A tryptophan on a helix, with a leucine beside it and charged side chains all around, marks this site on a bacterial sugar-phosphate isomerase of the RpiB/LacA/LacB family. The binder is an antibody Fv that meets the site with its three VH loops.

Target sequence: MTIYLGADHDGWLLKEKIKLSLQKQGYKVSDQGNLKHEADDDYPDYAKRVALMMKKNKDSRGILCCDSGQGMLMAANRFQHLRAAFAHSEASIKQARQDEDVNVLCLMTKNLNLKKAESFINTFLSSKFLAIPRYKRRVQKLNKLG

Starting design: VH: QVQLQESGPGLVKPSETLSLTCTVSGGSIDSDLYAWGWIRQPPGKGLEWIGSILVGVYISYNPSLKSRVTISVDTSKNQFSLKMNSMTAADTAVYYCARVGYFFNRRAPPQHHVYFDYWGQGTLVTVSS VL: QSALTQPPSVSGAPGQRVAISCTGSSANIGDGNPVHWYQQLPRTAPKLLIYGSSNRASGVPDRFSGSQSGTSASLVITGLQPEDEADYFCQSYDSSLGAQVFGTGTKVTVL

Folding the sequences together gives this model.
Amino acid sequence: MTIYLGADHDGWLLKEKIKLSLQKQGYKVSDQGNLKHEADDDYPDYAKRVALMMKKNKDSRGILCCDSGQGMLMAANRFQHLRAAFAHSEASIKQARQDEDVNVLCLMTKNLNLKKAESFINTFLSSKFLAIPRYKRRVQKLNKLG
Amino acid sequence: QVQLQESGPGLVKPSETLSLTCTVSGGSIDSDLYAWGWIRQPPGKGLEWIGSILVGVYISYNPSLKSRVTISVDTSKNQFSLKMNSMTAADTAVYYCARVGYFFNRRAPPQHHVYFDYWGQGTLVTVSS
Amino acid sequence: QSALTQPPSVSGAPGQRVAISCTGSSANIGDGNPVHWYQQLPRTAPKLLIYGSSNRASGVPDRFSGSQSGTSASLVITGLQPEDEADYFCQSYDSSLGAQVFGTGTKVTVL
């Protein structure tokens, strides 16, 4: 499973620490930016880069970092193959994975340290879709919107 | 509240190596989203940035000092350290450790636009024979 | 030859307004780099006052304000109080030096 990372300038610091942490845990990680010196830093571009990579690799997850998480969430959910959820608690992340088969996690950088971000990500990566018939049907309908 | 405390010798002989350690409490040098830095102030004079470390990501040094300065970390002790080789009388100063915050600007690398929001109390280092 | 120059001293009576300039160049403030300000009370460590040119740090009274224009920045203290007697330093990144740089410092005296 490959993990694709994206961030705007506000999420850059968290993204770099997450990248290091996931690599140390043995995950295959691909950083889609913002990298060190990108001058035009529009958050929809990073959501798009992650979305295109995930379209090519169905055995993948996305993690997007920004200030409030709202813009990144909206951008990611414009893509039919992405189901993005905002990370505000381990319980909500687990539910989003189990019920909606969420494949992109959006992290808000305010008041979030690396240890808490790792806890959210570990919950995201370890929680399984329950795949019961009504949840599968709802996910199929969700993917066809737009 | 994050607190920083410098420790190390107050007297260093010329040509010897200064070794200082900053102990951080109330926060984590590794998991908090901050860098950690060293600044010095010669008696009665202004402030000079020495360098900063974002643990596991980068170290930045003042180019005027880079050839003789090393910043390192011990995450198990929540400490970061400064070594400065070839000390001279001109290196006599109060040495501060500080937490480094980021003020992000789209036009420049993130490590350029930093500020120092918590400081240790400082330790005077005198270079004398 | 400091990259950021400040007046050596300014003074004011209690309740008055003082302004401290920080003059830079196209390599620092003139490149749009933010300016940060520090207060250093006698025999103490510096304390962050202003970051990002105009944002007050936590616990800093609103009588302190900062601004930036062109190649210069300014720290303004209104309602000057005796406890404001200190040294004040600006700080920014200088691309020609490749370093964080501090201003030459300004001593504020309360008359």

The structures and the direction of each shift in binding are computed predictions, unconfirmed by measurement. Numbering is sequential along each chain. Binder residues carry the label VH or VL, and unlabelled residues are the target's. Each mutant is made from the current lead, initially the starting design.

The first mutant changes VH Asp30 to Gln and VH Arg106 to His. The aspartate forms a salt bridge with Lys17, while the arginine lies against His9, hydrogen-bonds to the Asp41 backbone and pairs with Asp42. Predicted binding strength seems level with the current lead, which stays. Both salt bridges go, but the backbone hydrogen bond from VH position 30 to Lys17 survives, and VH Pro110 and VH Gln111 now meet Lys36. Either the bridges contribute little or the new contacts compensate.

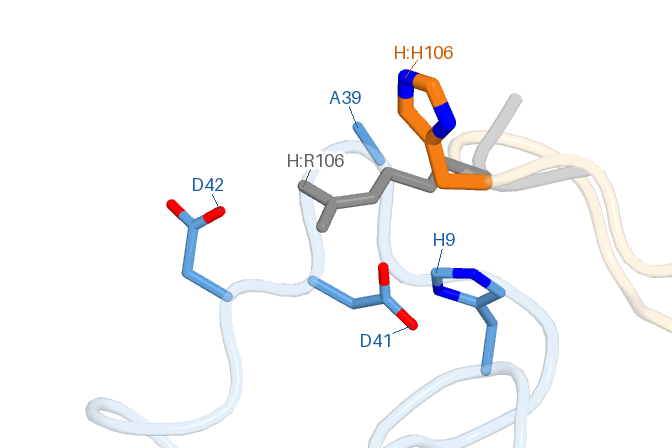
VH Arg106 to His, with the old side chain gray, the new one orange, and target His9, Ala39, Asp41 and Asp42 blue. These views use one predicted model apiece and draw its polar contacts as dashes; the discussion ignores those that don't recur across predictions.

VH Gly56 to Ser comes with VH Pro110 to Val. The glycine grazes Leu20, and the proline rests on Trp12. With these changes, binding is expected to decrease sharply. No reliable pose emerges. Glycine and proline both shape a backbone in unusual ways, so either replacement could distort its loop.

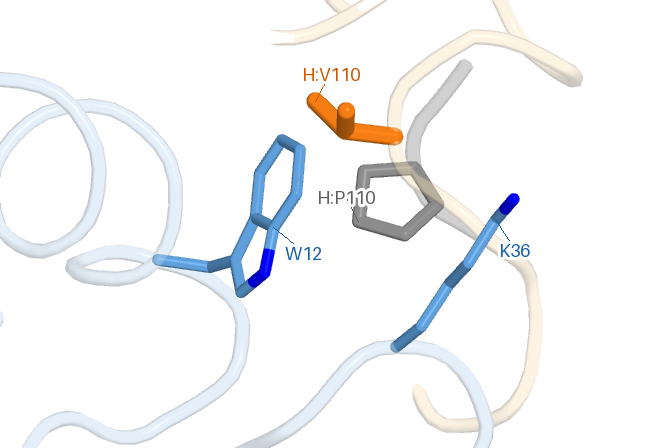
VH Pro110 to Val, overlaid on the earlier pose beside Trp12 and Lys36.

VH Phe104 to Leu replaces a ring lying against His9 and Leu13. The computed verdict on binding is neutral, and the change is set aside. The leucine settles against Asp10 instead, suggesting that an aliphatic side chain can stand in for the ring.

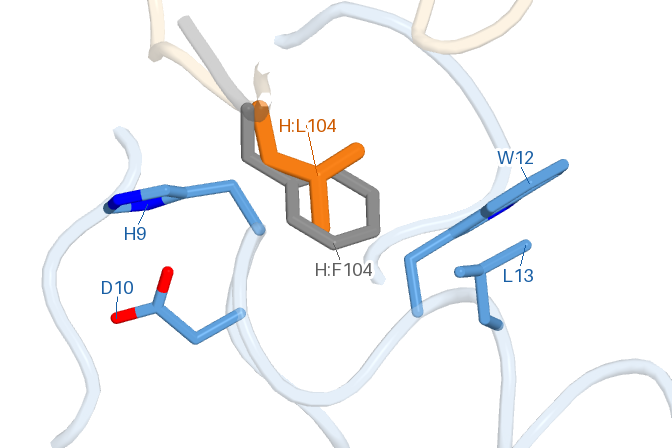
VH Phe104 to Leu, with His9, Asp10, Trp12 and Leu13.

VH Asp32 to Arg reverses the charge of a residue that only brushes Asn113. Modelled binding strength seems far lower than for the current lead. The binder cannot be placed with confidence. A positive charge here may suit the lysine-bearing surface poorly, or the aspartate may support its own loop.

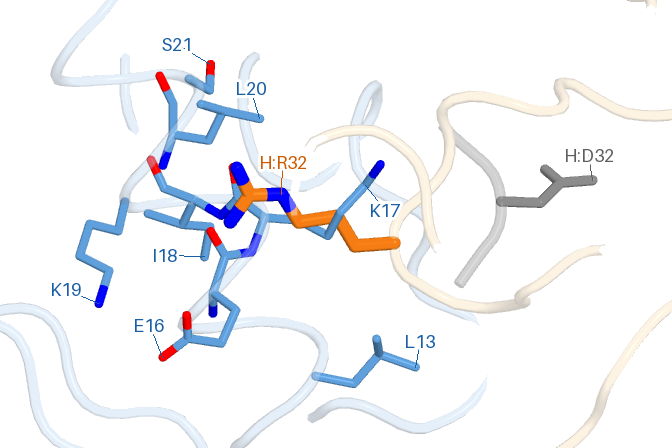
VH Asp32 to Arg, overlaid on the earlier pose with target residues including Leu13, Glu16, Lys17 and Leu20.

VH Gly56 to Gln, at the edge of Leu20, is paired with VH Tyr102 to Met, which replaces a ring resting on Leu13. Once both are made, binding is expected to fall steeply. The pose is uncertain. A flexible methionine may cover Leu13 less well, though the loss of glycine could equally be responsible.

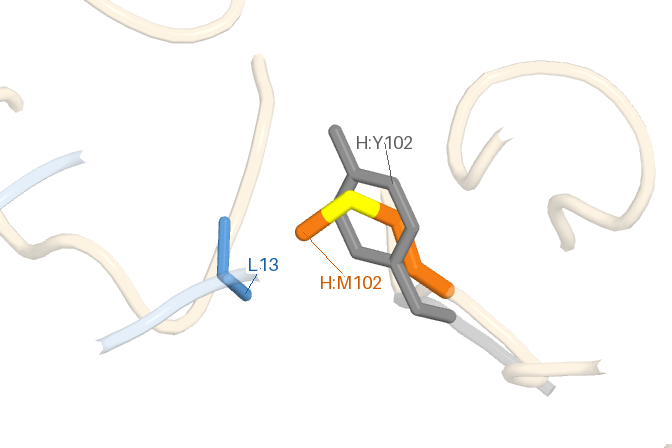
VH Tyr102 to Met, overlaid on the earlier pose beside Leu13.

Another mutant combines VH Leu33 to Trp with VH Phe104 to Thr. The leucine nestles among Leu13, Leu14 and Asn113, and the phenylalanine covers His9 and Leu13. For this pair, the predicted verdict is strongly unfavorable. No dependable arrangement is found. Tryptophan may be too bulky for its niche, or threonine too small and polar to replace the ring.

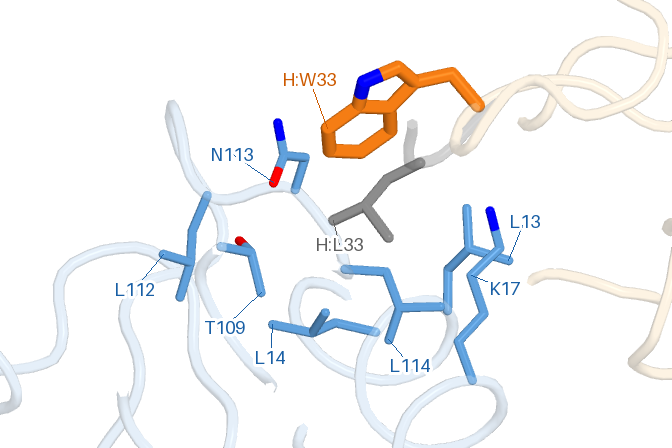
VH Leu33 to Trp, with target residues including Leu13, Leu14, Lys17 and Asn113.

VH Ser31 to Thr accompanies VH Tyr34 to Leu. The serine touches Lys115 and shares a backbone-to-backbone hydrogen bond with Leu114, while the tyrosine just reaches Leu13. Predicted binding seems much weaker than for the current lead. With no trustworthy pose, the contacts offer no explanation, although either change might reshape the first VH loop.

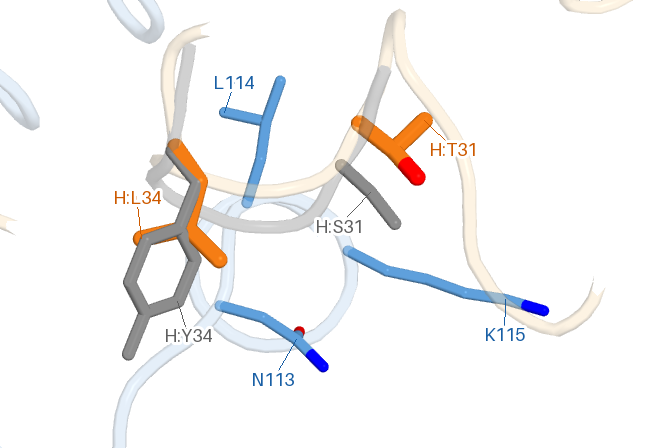
VH Ser31 to Thr and VH Tyr34 to Leu, with Asn113, Leu114 and Lys115.

VH Val57 to Met and VH Pro109 to Leu alter residues that lean on Glu16 and His37, respectively. In this mutant, binding is expected to decrease greatly. Its placement is unresolved. Two compact side chains become longer ones, which may crowd the interface or loosen the loops.

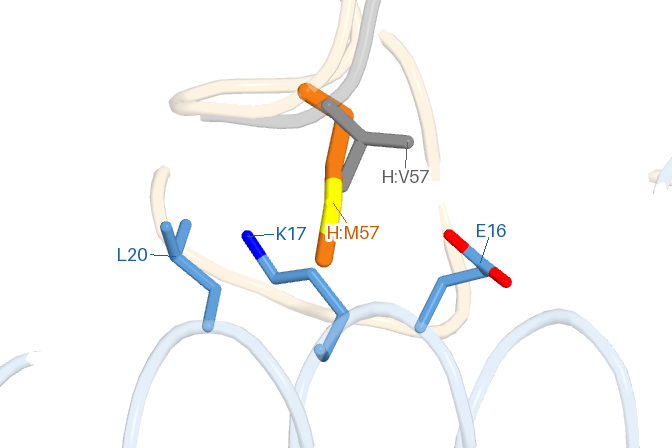
VH Val57 to Met, overlaid on the earlier pose with Glu16, Lys17 and Leu20.

VH Gln111 to Glu puts a negative charge on a residue that skims Trp12. The computed verdict is favorable, and this mutant becomes the current lead. The glutamate makes no lasting contact with the target, so direct interactions do not explain the gain. Longer-range attraction to nearby Lys36 is one possibility.

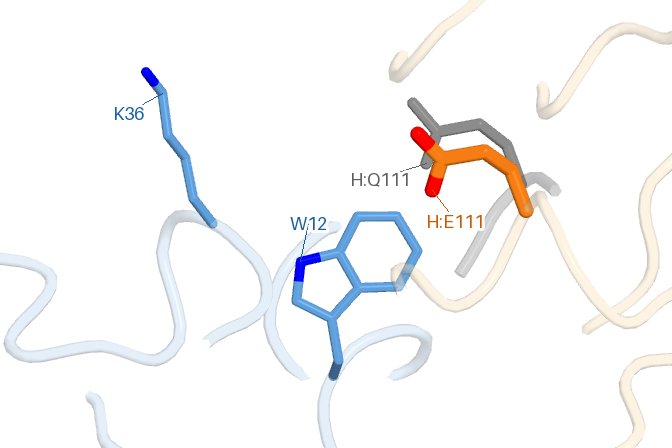
VH Gln111 to Glu, with Trp12 and Lys36.

VH Phe104 to Ser replaces a ring that, in the current lead, sits against His9 and Asp10. Modelled binding strength seems far lower. No convincing pose remains. Since leucine is tolerated here and the threonine-bearing mutant is not, the position probably needs nonpolar bulk.

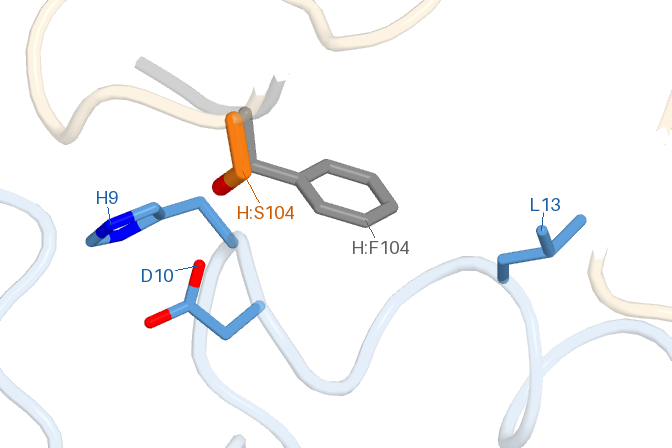
VH Phe104 to Ser, overlaid on the earlier pose with His9, Asp10 and Leu13.

VH Tyr102 to Phe is combined with VH Phe104 to Leu. The tyrosine contacts Leu13, and the outgoing phenylalanine contacts His9 and Asp10. With both changes, binding is expected to increase, and both are carried forward. VH Phe102 stays on Leu13, while VH Leu104 lightly touches His9, Asp10, Trp12 and Leu13. VH Leu33 gains contact with Lys17, and VH Ser31 loses its hydrogen bond to Leu114. Shedding a hydroxyl near nonpolar Leu13 may help, given that the leucine change alone is neutral in the starting design, but the backgrounds differ and the credit stays with the pair.

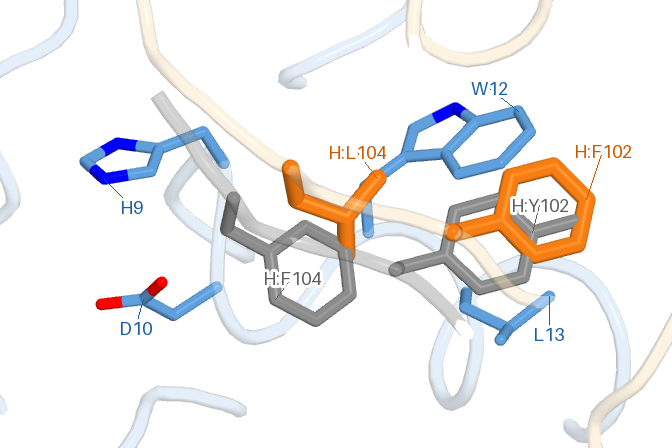
VH Phe104 to Leu and VH Tyr102 to Phe, with His9, Asp10, Trp12 and Leu13.

VH Gly56 to Glu and VH Tyr58 to Trp enlarge residues in slight contact with Leu20 and Trp12, respectively. Here the predicted verdict is unfavorable. The glutamate forms a salt bridge with Lys24 and VH Ser31 regains its hydrogen bond, but the new indole hardly engages Trp12. VH Val57 also comes away from Trp12, and VH Leu33 from Lys17. A peripheral ion pair apparently fails to repay the loss of central packing.

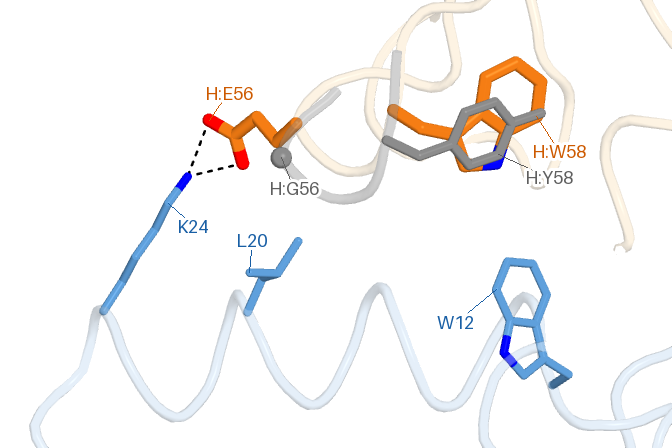
VH Gly56 to Glu and VH Tyr58 to Trp, with Trp12, Leu20 and Lys24.

VH Leu54 to Ala comes with VH Arg106 to Asn. The leucine spans Trp12, Leu13 and Lys17, while the arginine lies along His9 and Asp41 and pairs with Asp42. Computed binding strength seems far below that of the current lead. The complex has no well-defined pose. The earlier tolerance of histidine at VH position 106 casts suspicion on the cavity alanine would leave, though neither change is tested alone.

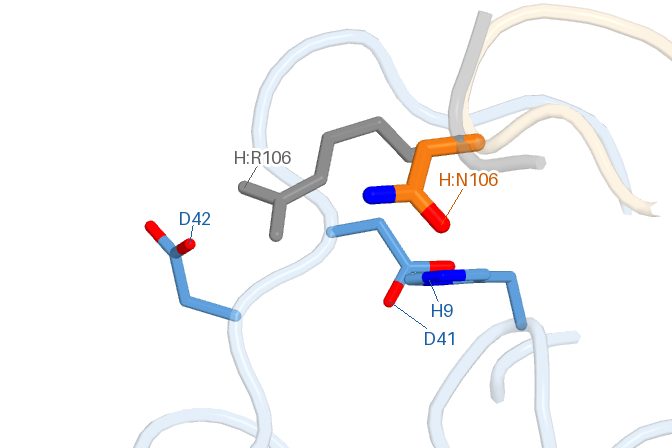
VH Arg106 to Asn, overlaid on the earlier pose with His9, Asp41 and Asp42.

VH Ser31 to Arg is paired with VH Asn105 to Tyr. The serine now rests on Leu114, and the asparagine grazes His9. Once these changes are made, binding is expected to increase, and the mutant becomes the current lead. The arginine keeps the Leu114 contact and adds a salt bridge with Glu118, whereas the tyrosine still only brushes His9. A long side chain that passes a leucine to reach a carboxylate is a plausible source of the gain, although the tyrosine may share in it.

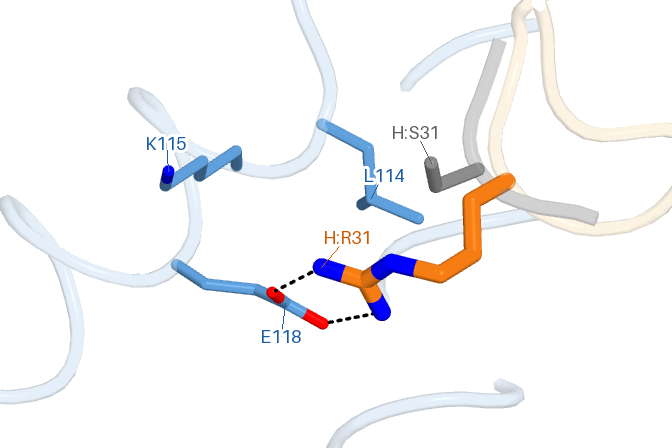
VH Ser31 to Arg, with Leu114, Lys115 and Glu118.

VH Phe103 to Asp and VL Asp31 to Glu affect residues with no persistent target contact. The modelled verdict is neutral, and the current lead stands. Neither new residue engages the target, which probably explains why even exchanging a ring for a charge matters little.

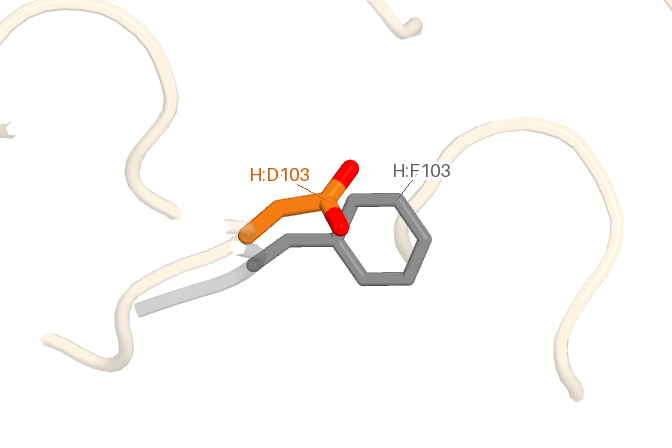
VH Phe103 to Asp, with no target residue close enough to draw.

VH Gly56 to His accompanies VH Val57 to Ile. The glycine just reaches Leu20, and the valine sits against Trp12 and Glu16. Predicted binding strength seems lower than for the current lead. Both new side chains press on Leu20, and the isoleucine adds Lys17 to the valine's partners, but the backbone of VH Val55 loses its hydrogen bond to Lys17. The added bulk may displace a bond worth more than the extra packing.

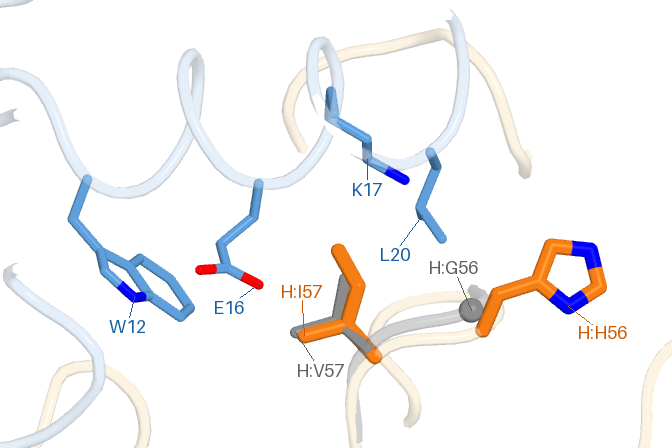
VH Val57 to Ile and VH Gly56 to His, with Trp12, Glu16, Lys17 and Leu20.

The best design overall carries VH Ser31 to Arg, VH Tyr102 to Phe, VH Phe104 to Leu, VH Asn105 to Tyr and VH Gln111 to Glu. It is predicted to bind far better than the starting design, with a confidently modelled interface.

Final design: VH: QVQLQESGPGLVKPSETLSLTCTVSGGSIDRDLYAWGWIRQPPGKGLEWIGSILVGVYISYNPSLKSRVTISVDTSKNQFSLKMNSMTAADTAVYYCARVGFFLYRRAPPEHHVYFDYWGQGTLVTVSS VL: QSALTQPPSVSGAPGQRVAISCTGSSANIGDGNPVHWYQQLPRTAPKLLIYGSSNRASGVPDRFSGSQSGTSASLVITGLQPEDEADYFCQSYDSSLGAQVFGTGTKVTVL

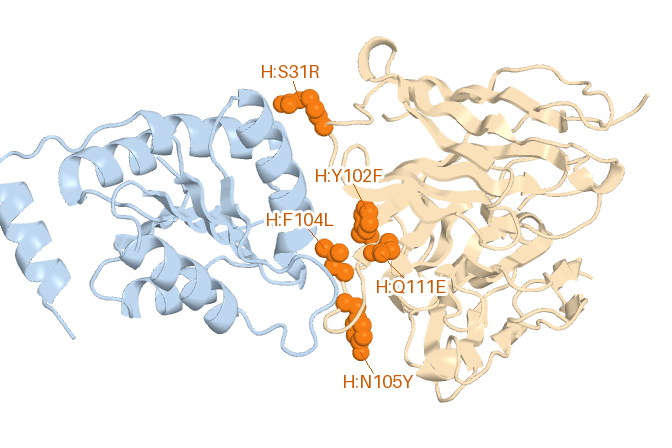
The final complex, with the target pale blue, the binder pale orange and the side chains that differ from the start as orange spheres.

The predictions favor a close-fitting nonpolar cover over Trp12, Leu13 and their helical neighbors. It comes from VH Leu33, VH Leu54 and VH Val57, together with the rings of VH Tyr58, VH Phe102 and VH Pro110. VH position 104, near Asp10, suits leucine or phenylalanine. Lys17 is held by backbone hydrogen bonds from VH Asp30 and VH Val55. At the rim, VH Arg106 rests on His9 and VH Pro109 on His37, and the favored design adds an arginine at VH position 31 that reaches Glu118 and a glutamate at VH position 111 whose benefit appears indirect.

The predictions argue against arginine at VH position 32 and a small polar residue at VH position 104. With less certainty, because the changes come in pairs, they also discourage replacing VH Gly56 or either interface proline, enlarging VH Leu33 or VH Val57, and trimming VH Leu54. New contacts at the edge appear worthwhile only when the packing on Trp12 and the backbone bonds to Lys17 stay intact.